The target was a ribosomal protein eL8/eL30/eS12/Gadd45 domain-containing protein from bacteria.

Target sequence: MNEAKIRTLLGLARRARKLAVGASAVEAHLRKQAIYLILLAEDAGANKERKLQNQLTSLQLKCPVIRYANKHDLGEILNHPDVAIIGVLDRHFADGIIMHAHFDGK

Starting nanobody (VHH), numbered sequentially: QVQLQESGGGLVQAGGSLRLSCAVSGSLSSIILLDWYRQAPGKQRELVASLNRFGEEIYADSVKGRFTITRDNAKNTVYLQMNSLKPEDTAVYYCHALDLFATRLFDEDGYWGQGTQVTVSS

Predicted starting complex, target first:
């Protein structure tokens, strides 16, 4: 994955107000069907992961989920205390992040 | 369900060109990436080019400026135009499609073609 490009896209999405940061914001935007990608910290914990799966199932949503970084790294990128979960609210940002997470950079 | 079938491989002299085609059967609506991979004998499979739903293209450094990925939605076909071919481009080329719905927690599963051989002679 291209970490530098993903960090840039997350920064741009944050400034454009196209991120839902944290579980409460993600849940609210899931109910509005406004999330095109979820980033889940690798160390988010099994309880948070299970809750997310239950929410997606209950709302019948097929939103892609990527495990990315850790809570500290996400917090650092977003200038927030430890961040376990992020929702991306724009298709172009979401697809760009998916593409650079998929591509090995070489 | 999506099925992918590559064609257009063959033997070509160095400096030559080939166009690979990948016929896609099924719905493209859930496909978020269309890719070309290649694998030379004894080497790991490598990503060569990617194309997303909004037309963004990414290429491996080794093929930039020589290869172009395109899509024809009317024909449900993905192409790889390969120009200025080198012997090191010799490989089996695979079409790949990454599905939005492969898993609830995104795994890098997707749909693979069976591959087409490209051989570049010096």
């Amino acid at each position: 994955m291209n970490e530098a490009k993903i960090r840039t896209l997350l920064g741009l999405a944050r400034r454009a107000r196209k991120l839902a940061v944290g579980a409460s914001a993600v849940e609210a935007h899931l109910r509005k069907q406004a999330i095109y990608l979820i980033l889940l910290a690798e160390d988010a914990g099994a309880n948070k992961e299970r809750k997310l799966q239950n929410q997606l199932t209950s709302l019948q949503l097929k939103c892609p989920v990527i495990r990315y970084a850790n809570k500290h790294d996400l917090g650092e990128i977003l200038n927030h205390p430890d961040v376990a979960i992020i929702g991306v609210l724009d298709r172009h940002f979401a697809d760009g992040i998916i593409m650079h997470a998929h591509f090995d950079g070489k | 369900q999506v099925q992918l079938q590559e064609s257009g491989g063959g033997l070509v002299q160095a400096g030559g060109s080939l166009r690979l085609s990948c016929a896609v059967s099924g719905s493209l609506s859930s496909i978020i990436l269309l890719d070309w991979y290649r694998q030379a004998p004894g080497k790991q499979r490598e990503l060569v080019a990617s194309l997303n739903r909004f037309g963004e293209e990414i290429y491996a450094d080794s093929v930039k400026g020589r290869f172009t990925i395109t899509r024809d939605n009317a024909k449900n076909t993905v192409y790889l135009q390969m120009n200025s071919l080198k012997p090191e481009d010799t490989a089996v080329y695979y079409c790949h499609a990454l599905d939005l719905f492969a898993t609830r927690l995104f795994d890098e599963d997707g749909y693979w073609g069976q591959g087409t051989q490209v051989t570049v002679s010096s």

All structures were computed, and each substitution's effect was inferred from a model's assessment of the predicted interface rather than measured.

## Round 1

With N52R in CDR2 and F106Y in CDR3, the modelled interface deteriorated sharply. In the starting design, Asn52 lay against target Met99, and Phe106 against target Val65 and Ile66. The variant could not be placed reliably. Both substitutions added bulk and polarity beside nonpolar residues, so either could have been responsible.

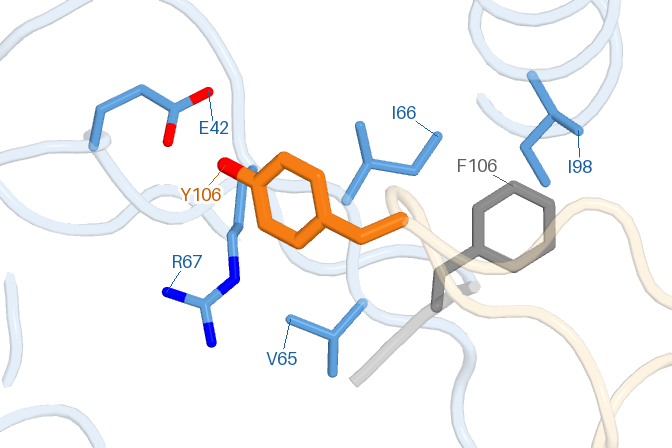
F106Y overlaid on the earlier pose near target Val65, Ile66 and Arg67, with the old side chain gray, the new one orange and target residues blue. Only one of the repeated predictions is pictured each time, with dashes for its possible hydrogen bonds; a bond that most other predictions lack is treated as absent in the text.

## Round 2

F106W alone left computed binding about level and was not kept. The tryptophan retained target Ile66 and exchanged Val65 for Ala101 and His102, suggesting that this surface could accommodate a larger ring without rewarding it.

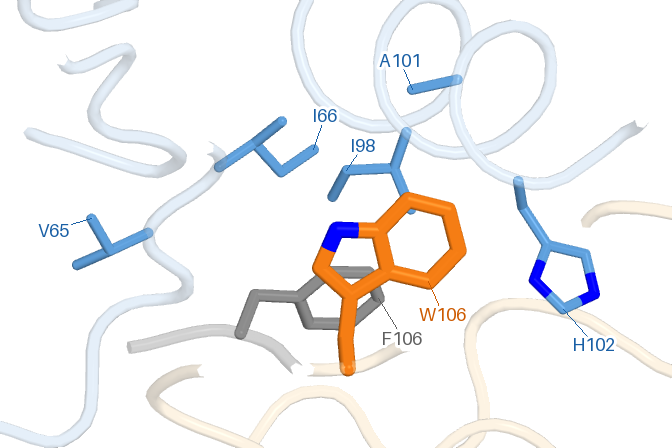
F106W with target Val65, Ile66, Ala101 and His102.

## Round 3

The CDR3 substitution F101L was computed to be roughly neutral, and the starting design remained the incumbent. Leucine rested against target Lys62 as phenylalanine had, while binder Phe106 gained contact with target Arg67. An aromatic ring appeared unnecessary at position 101.

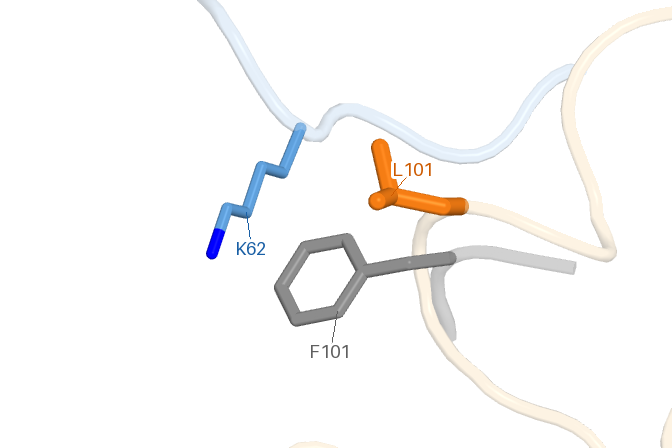
F101L beside target Lys62.

## Round 4

Pairing L51D in CDR2 with L100M in CDR3 sent computed binding far down. Leu51 had only grazed target Met99, whereas Leu100 had packed against target Pro64. No dependable pose emerged to explain the loss, although replacing a hydrophobic side chain with a charge at position 51 may have disturbed the nanobody's own packing.

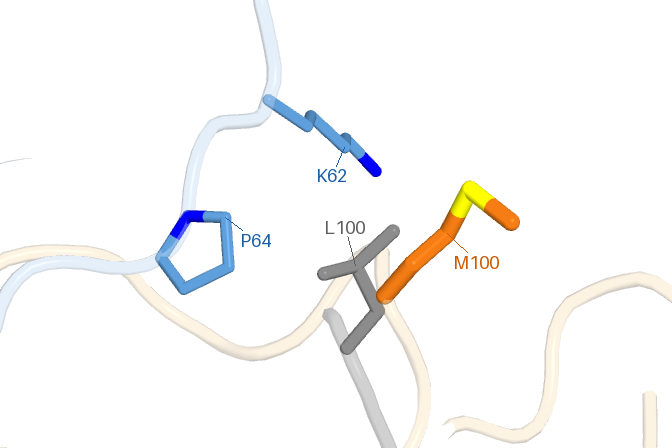
L100M with target Lys62 and Pro64.

## Round 5

L33G in CDR1 and E108N in CDR3 were together computed to be strongly unfavorable. Leu33 had contacted target Met99 and His102, while Glu108 had no consistent partner. The variant's placement was uncertain, but losing the leucine's hydrophobic packing seemed the likelier cause.

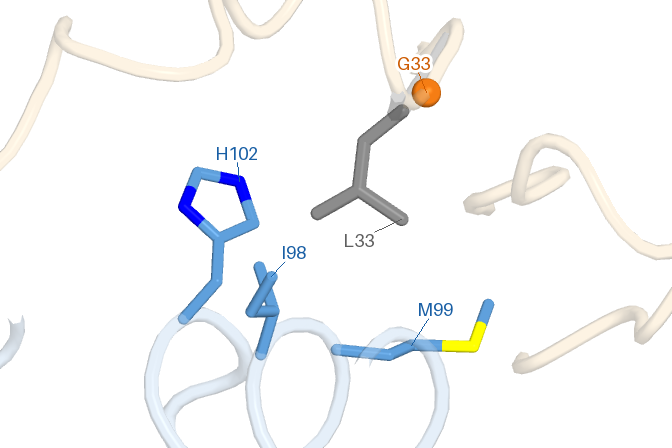
L33G superimposed on the earlier pose, with target Ile98, Met99 and His102.

## Round 6

S50I in CDR2, combined with L105E in CDR3, was expected to reduce affinity greatly. Ser50 had sat against target Phe103 and Leu105 against target Val65, and the variant gave no trustworthy pose. Crowding at the first site or a charge against the nonpolar second site could have accounted for this.

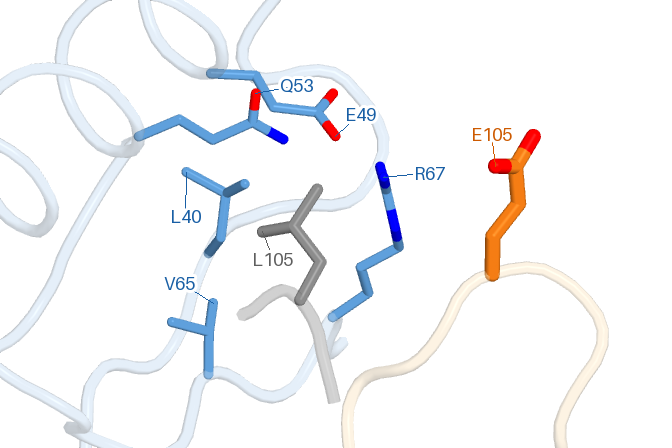
L105E overlaid on the earlier pose, with target Glu49, Gln53, Val65 and Arg67.

## Round 7

With E108L in CDR3, the modelled interface improved, and the variant became the incumbent. Where glutamate had made no stable contact, leucine packed against target Pro64, and binder Phe106 also reached target Arg67. A nonpolar side chain probably suited the proline ring better than a carboxylate did.

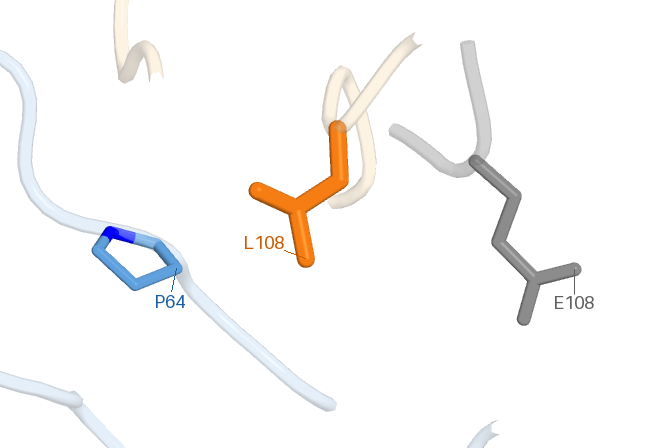
E108L beside target Pro64, with the old binder laid onto the new pose.

## Round 8

After I32V in CDR1 and F106E in CDR3, computed binding went down. Ile32 had packed against target Ile98, but the shorter valine only brushed that residue and Asp95. Glu106 formed a salt bridge with target Arg67 in place of the ring's packing against Val65 and Arg67. The ion pair apparently did not compensate for the packing lost at one or both sites.

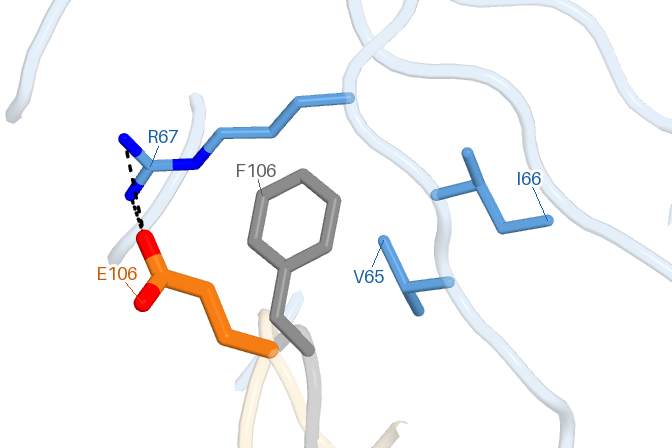
F106E with target Val65, Ile66 and Arg67.

## Round 9

Two CDR2 substitutions, N52G and I58L, were computed to be favorable and were carried forward. Leu58 kept the isoleucine's target partners, Met99, His100 and Phe103. Gly52 only skimmed target Asp95 and Met99, giving up the asparagine's packing on the methionine.

Elsewhere, binder Ile32 reached target Pro64, Leu33 reached target Ile98, and Arg53 hydrogen-bonded to the backbone of target Tyr36. Binder Arg53 also lost a potentially repulsive approach to target Arg91, although the hydrogen bond from binder Asp35 to target His102 disappeared. Removing a side chain may have let the loops settle better, but neither substitution was tested alone.

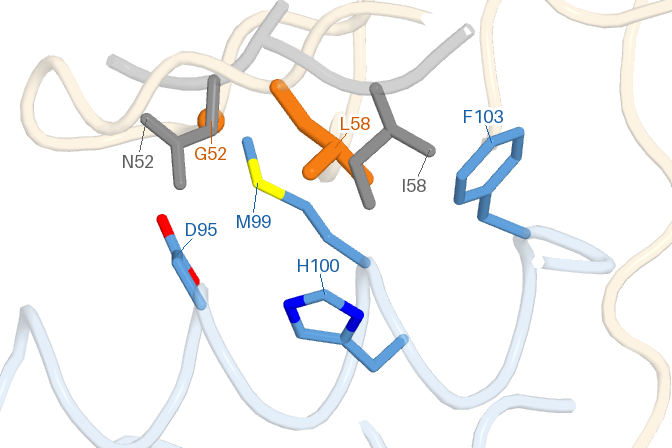
I58L and N52G with target Asp95, Met99, His100 and Phe103.

## Round 10

E56N in CDR2 and D99A in CDR3 were jointly expected to enhance affinity, and both entered the incumbent. Asn56 preserved the glutamate's hydrogen bond to target His92 and its packing against His92, Asp95 and Met99. It added one hydrogen bond to the His92 backbone and another from its own backbone to Asp95. The backbone of binder Gly55 also bonded to that aspartate, while binder Arg53 lost its salt bridge to it.

Removing a negative charge beside target Asp95 may have helped. However, D99A could have acted indirectly, although neither side chain at that position consistently touched the target.

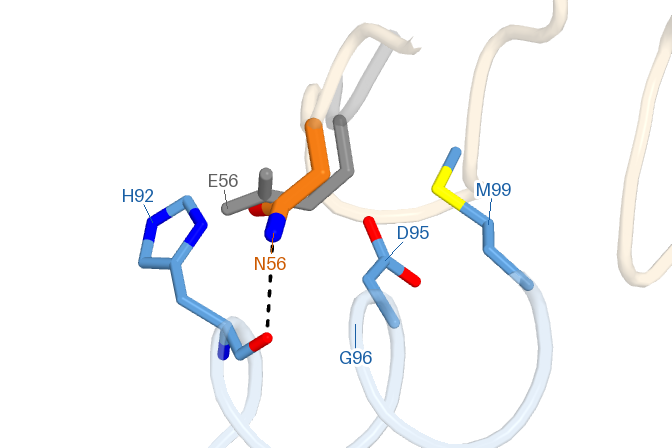
E56N with target His92, Asp95, Gly96 and Met99.

## Round 11

When F101S and F106L were introduced into CDR3, computed binding went up, and the pair was retained. Position 101 by then had no lasting target contact with either side chain. Phe106 had spread across target Leu40, Glu49, Leu52, Gln53, Val65 and Arg67. Leu106 packed against just the helical Glu49, Leu52 and Gln53, and its backbone hydrogen-bonded to Arg67. The smaller hydrophobe may have permitted that bond, though a contribution from Ser101 could not be excluded.

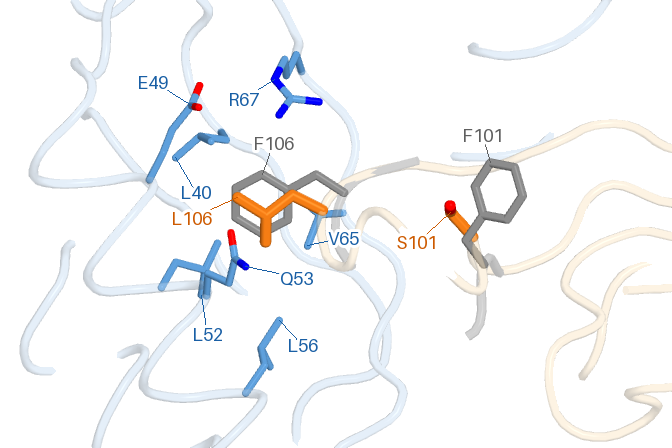
F106L and F101S, with target residues including Glu49, Leu52, Gln53 and Arg67.

## Round 12

G52Y in CDR2 with D107E in CDR3 made the modelled interface deteriorate severely. Glu107 maintained the aspartate's salt bridge to target Arg67. Unlike glycine, Tyr52 pressed against target Asp95, Ile98 and Met99, but binder Leu33 lost target Met99, Ser50 lost target Phe103, and Arg53 lost its backbone hydrogen bond to target Asp95. The bulky ring probably displaced its neighbors, a reading consistent with the earlier N52R variant.

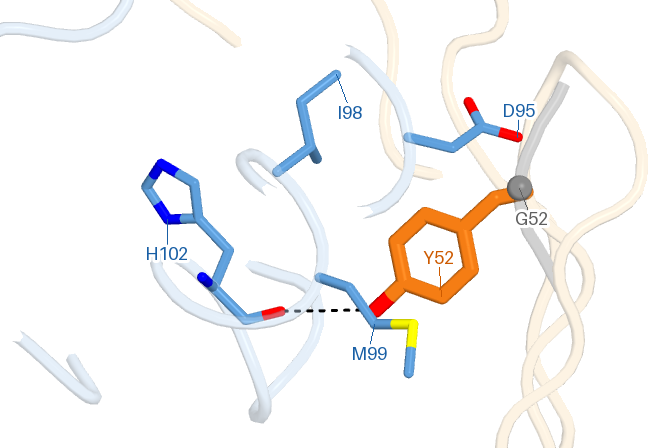
G52Y with target Asp95, Ile98, Met99 and His102.

## Round 13

S50T in CDR2 was expected to leave affinity essentially unchanged and was not adopted. Threonine kept the serine's contact with target Phe103 and added Met99. Binder Leu33, Asp35 and Tyr37 engaged target His102, while Asn56 lost its bond to the target His92 backbone. An extra methyl group seemed tolerable, but the new contacts brought no net benefit.

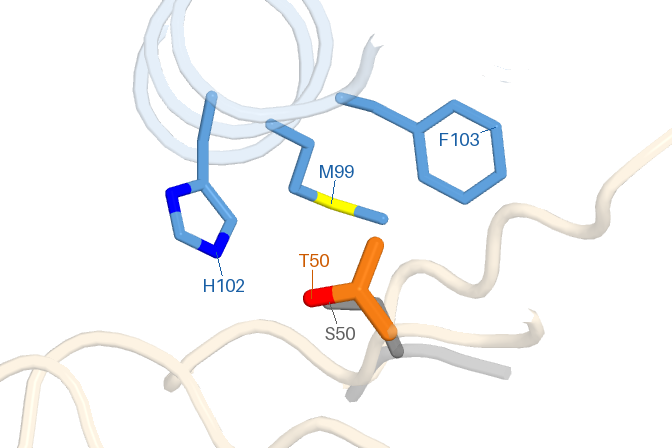
S50T with target Met99, His102 and Phe103.

## Round 14

With N56D in CDR2 and D107R in CDR3, computed binding held about steady, and the incumbent stood. Asp56 still hydrogen-bonded to target His92 but lay near the like charge of Asp95. Arg107 replaced the salt bridge to target Arg67 with packing between two positive side chains. Binder Phe54 and Gly55 lost backbone bonds to target Asp95, whereas Arg53 regained its salt bridge there and Leu106 reached target Val65. These gains may have offset the losses, though the contacts did not fully explain the tolerance.

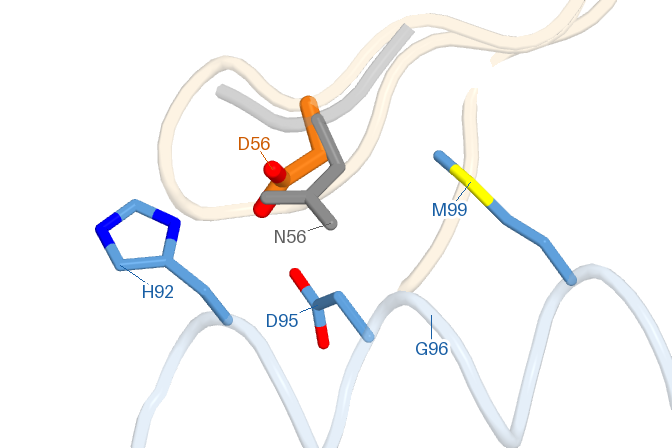
N56D near target His92, Asp95, Gly96 and Met99.

## Round 15

The single CDR1 substitution L33T was computed to be unfavorable. Leucine had covered target Ile98 and Met99, whereas threonine met His102 in a shifted pose. Binder Asp35 and Tyr37 gained hydrogen bonds to that histidine, but Ser50 left target Phe103, and Gly55 and Asn56 lost backbone bonds to target Asp95. As the L33G variant had suggested, a sizable hydrophobe here probably held the binder in position on the helix.

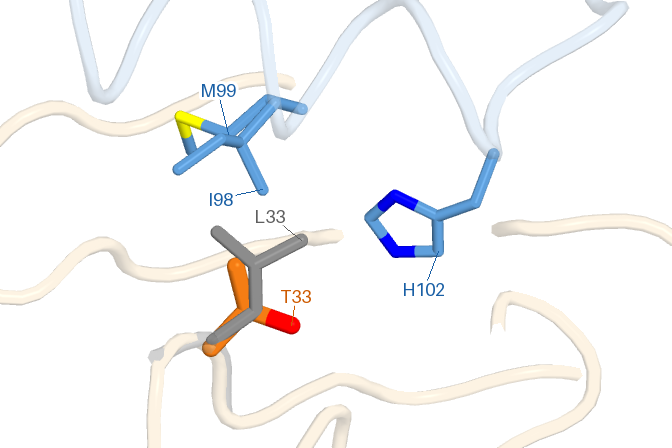
L33T with target Ile98, Met99 and His102.

## Round 16

N56V in CDR2 and L105A in CDR3 left the modelled interface about as good as the incumbent's and were not kept. Val56 lost the hydrogen bonds to target His92 but retained the asparagine's packing and its backbone bond to Asp95. Ala105 touched only target Gln53, where leucine had also reached Leu56 and Thr57, and binder Leu106 gained target Val65. Neither replaced side chain appeared essential.

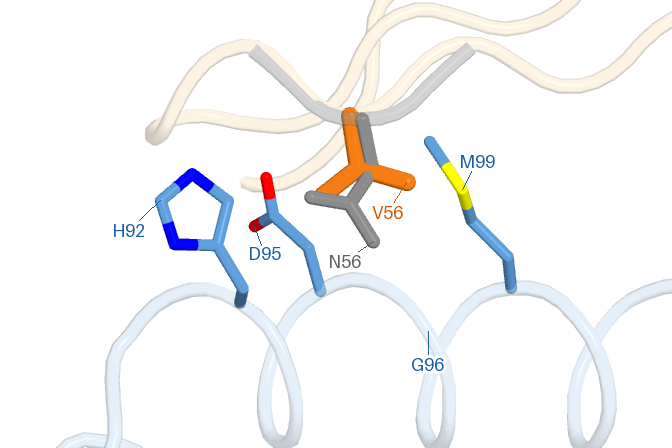
N56V beside target His92, Asp95, Gly96 and Met99.

## Final design and target preferences

The best design was the incumbent from round 11, carrying N52G, E56N, I58L, D99A, F101S, F106L and E108L. Its interface was predicted with confidence, and its computed binding was far above that of the starting nanobody.

Final sequence: QVQLQESGGGLVQAGGSLRLSCAVSGSLSSIILLDWYRQAPGKQRELVASLGRFGNELYADSVKGRFTITRDNAKNTVYLQMNSLKPEDTAVYYCHALALSATRLLDLDGYWGQGTQVTVSS

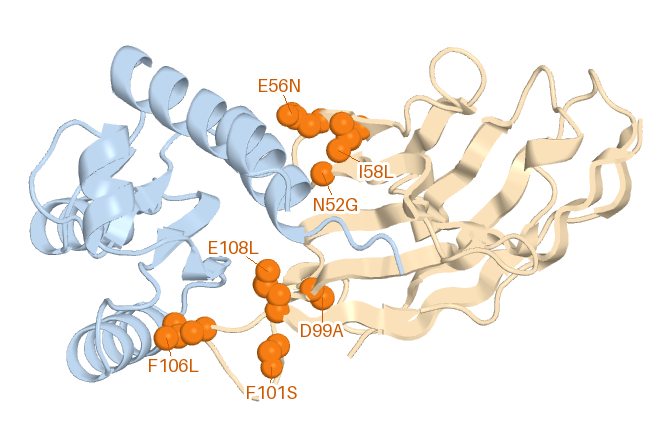
The final complex, with the target pale blue, the binder pale orange and side chains that differ from the start as orange spheres.

The predictions favored hydrophobic coverage of target Pro64, Ile98, Met99 and Phe103, supplied by binder Ile32, Leu33, Leu47, Leu58 and Leu100. Single substitutions supported leucine at binder positions 33 and 108, although Leu108 had no steady contact in the final model. In CDR2, the predictions favored serine or threonine at 50 and glycine at 52, with the backbone of residues 53 to 56 hydrogen-bonding to target Asp95. In CDR3, they favored a hydrophobe at 106, with leucine lying against target Glu49, Leu52 and Gln53. Binder positions 56, 101, 105 and 107 were more permissive.

The predictions argued against a small or polar residue at binder position 33. Less certainly, because these came in pairs, they disfavored bulk at 52, isoleucine at 50, and acidic side chains at 51, 105 or 106.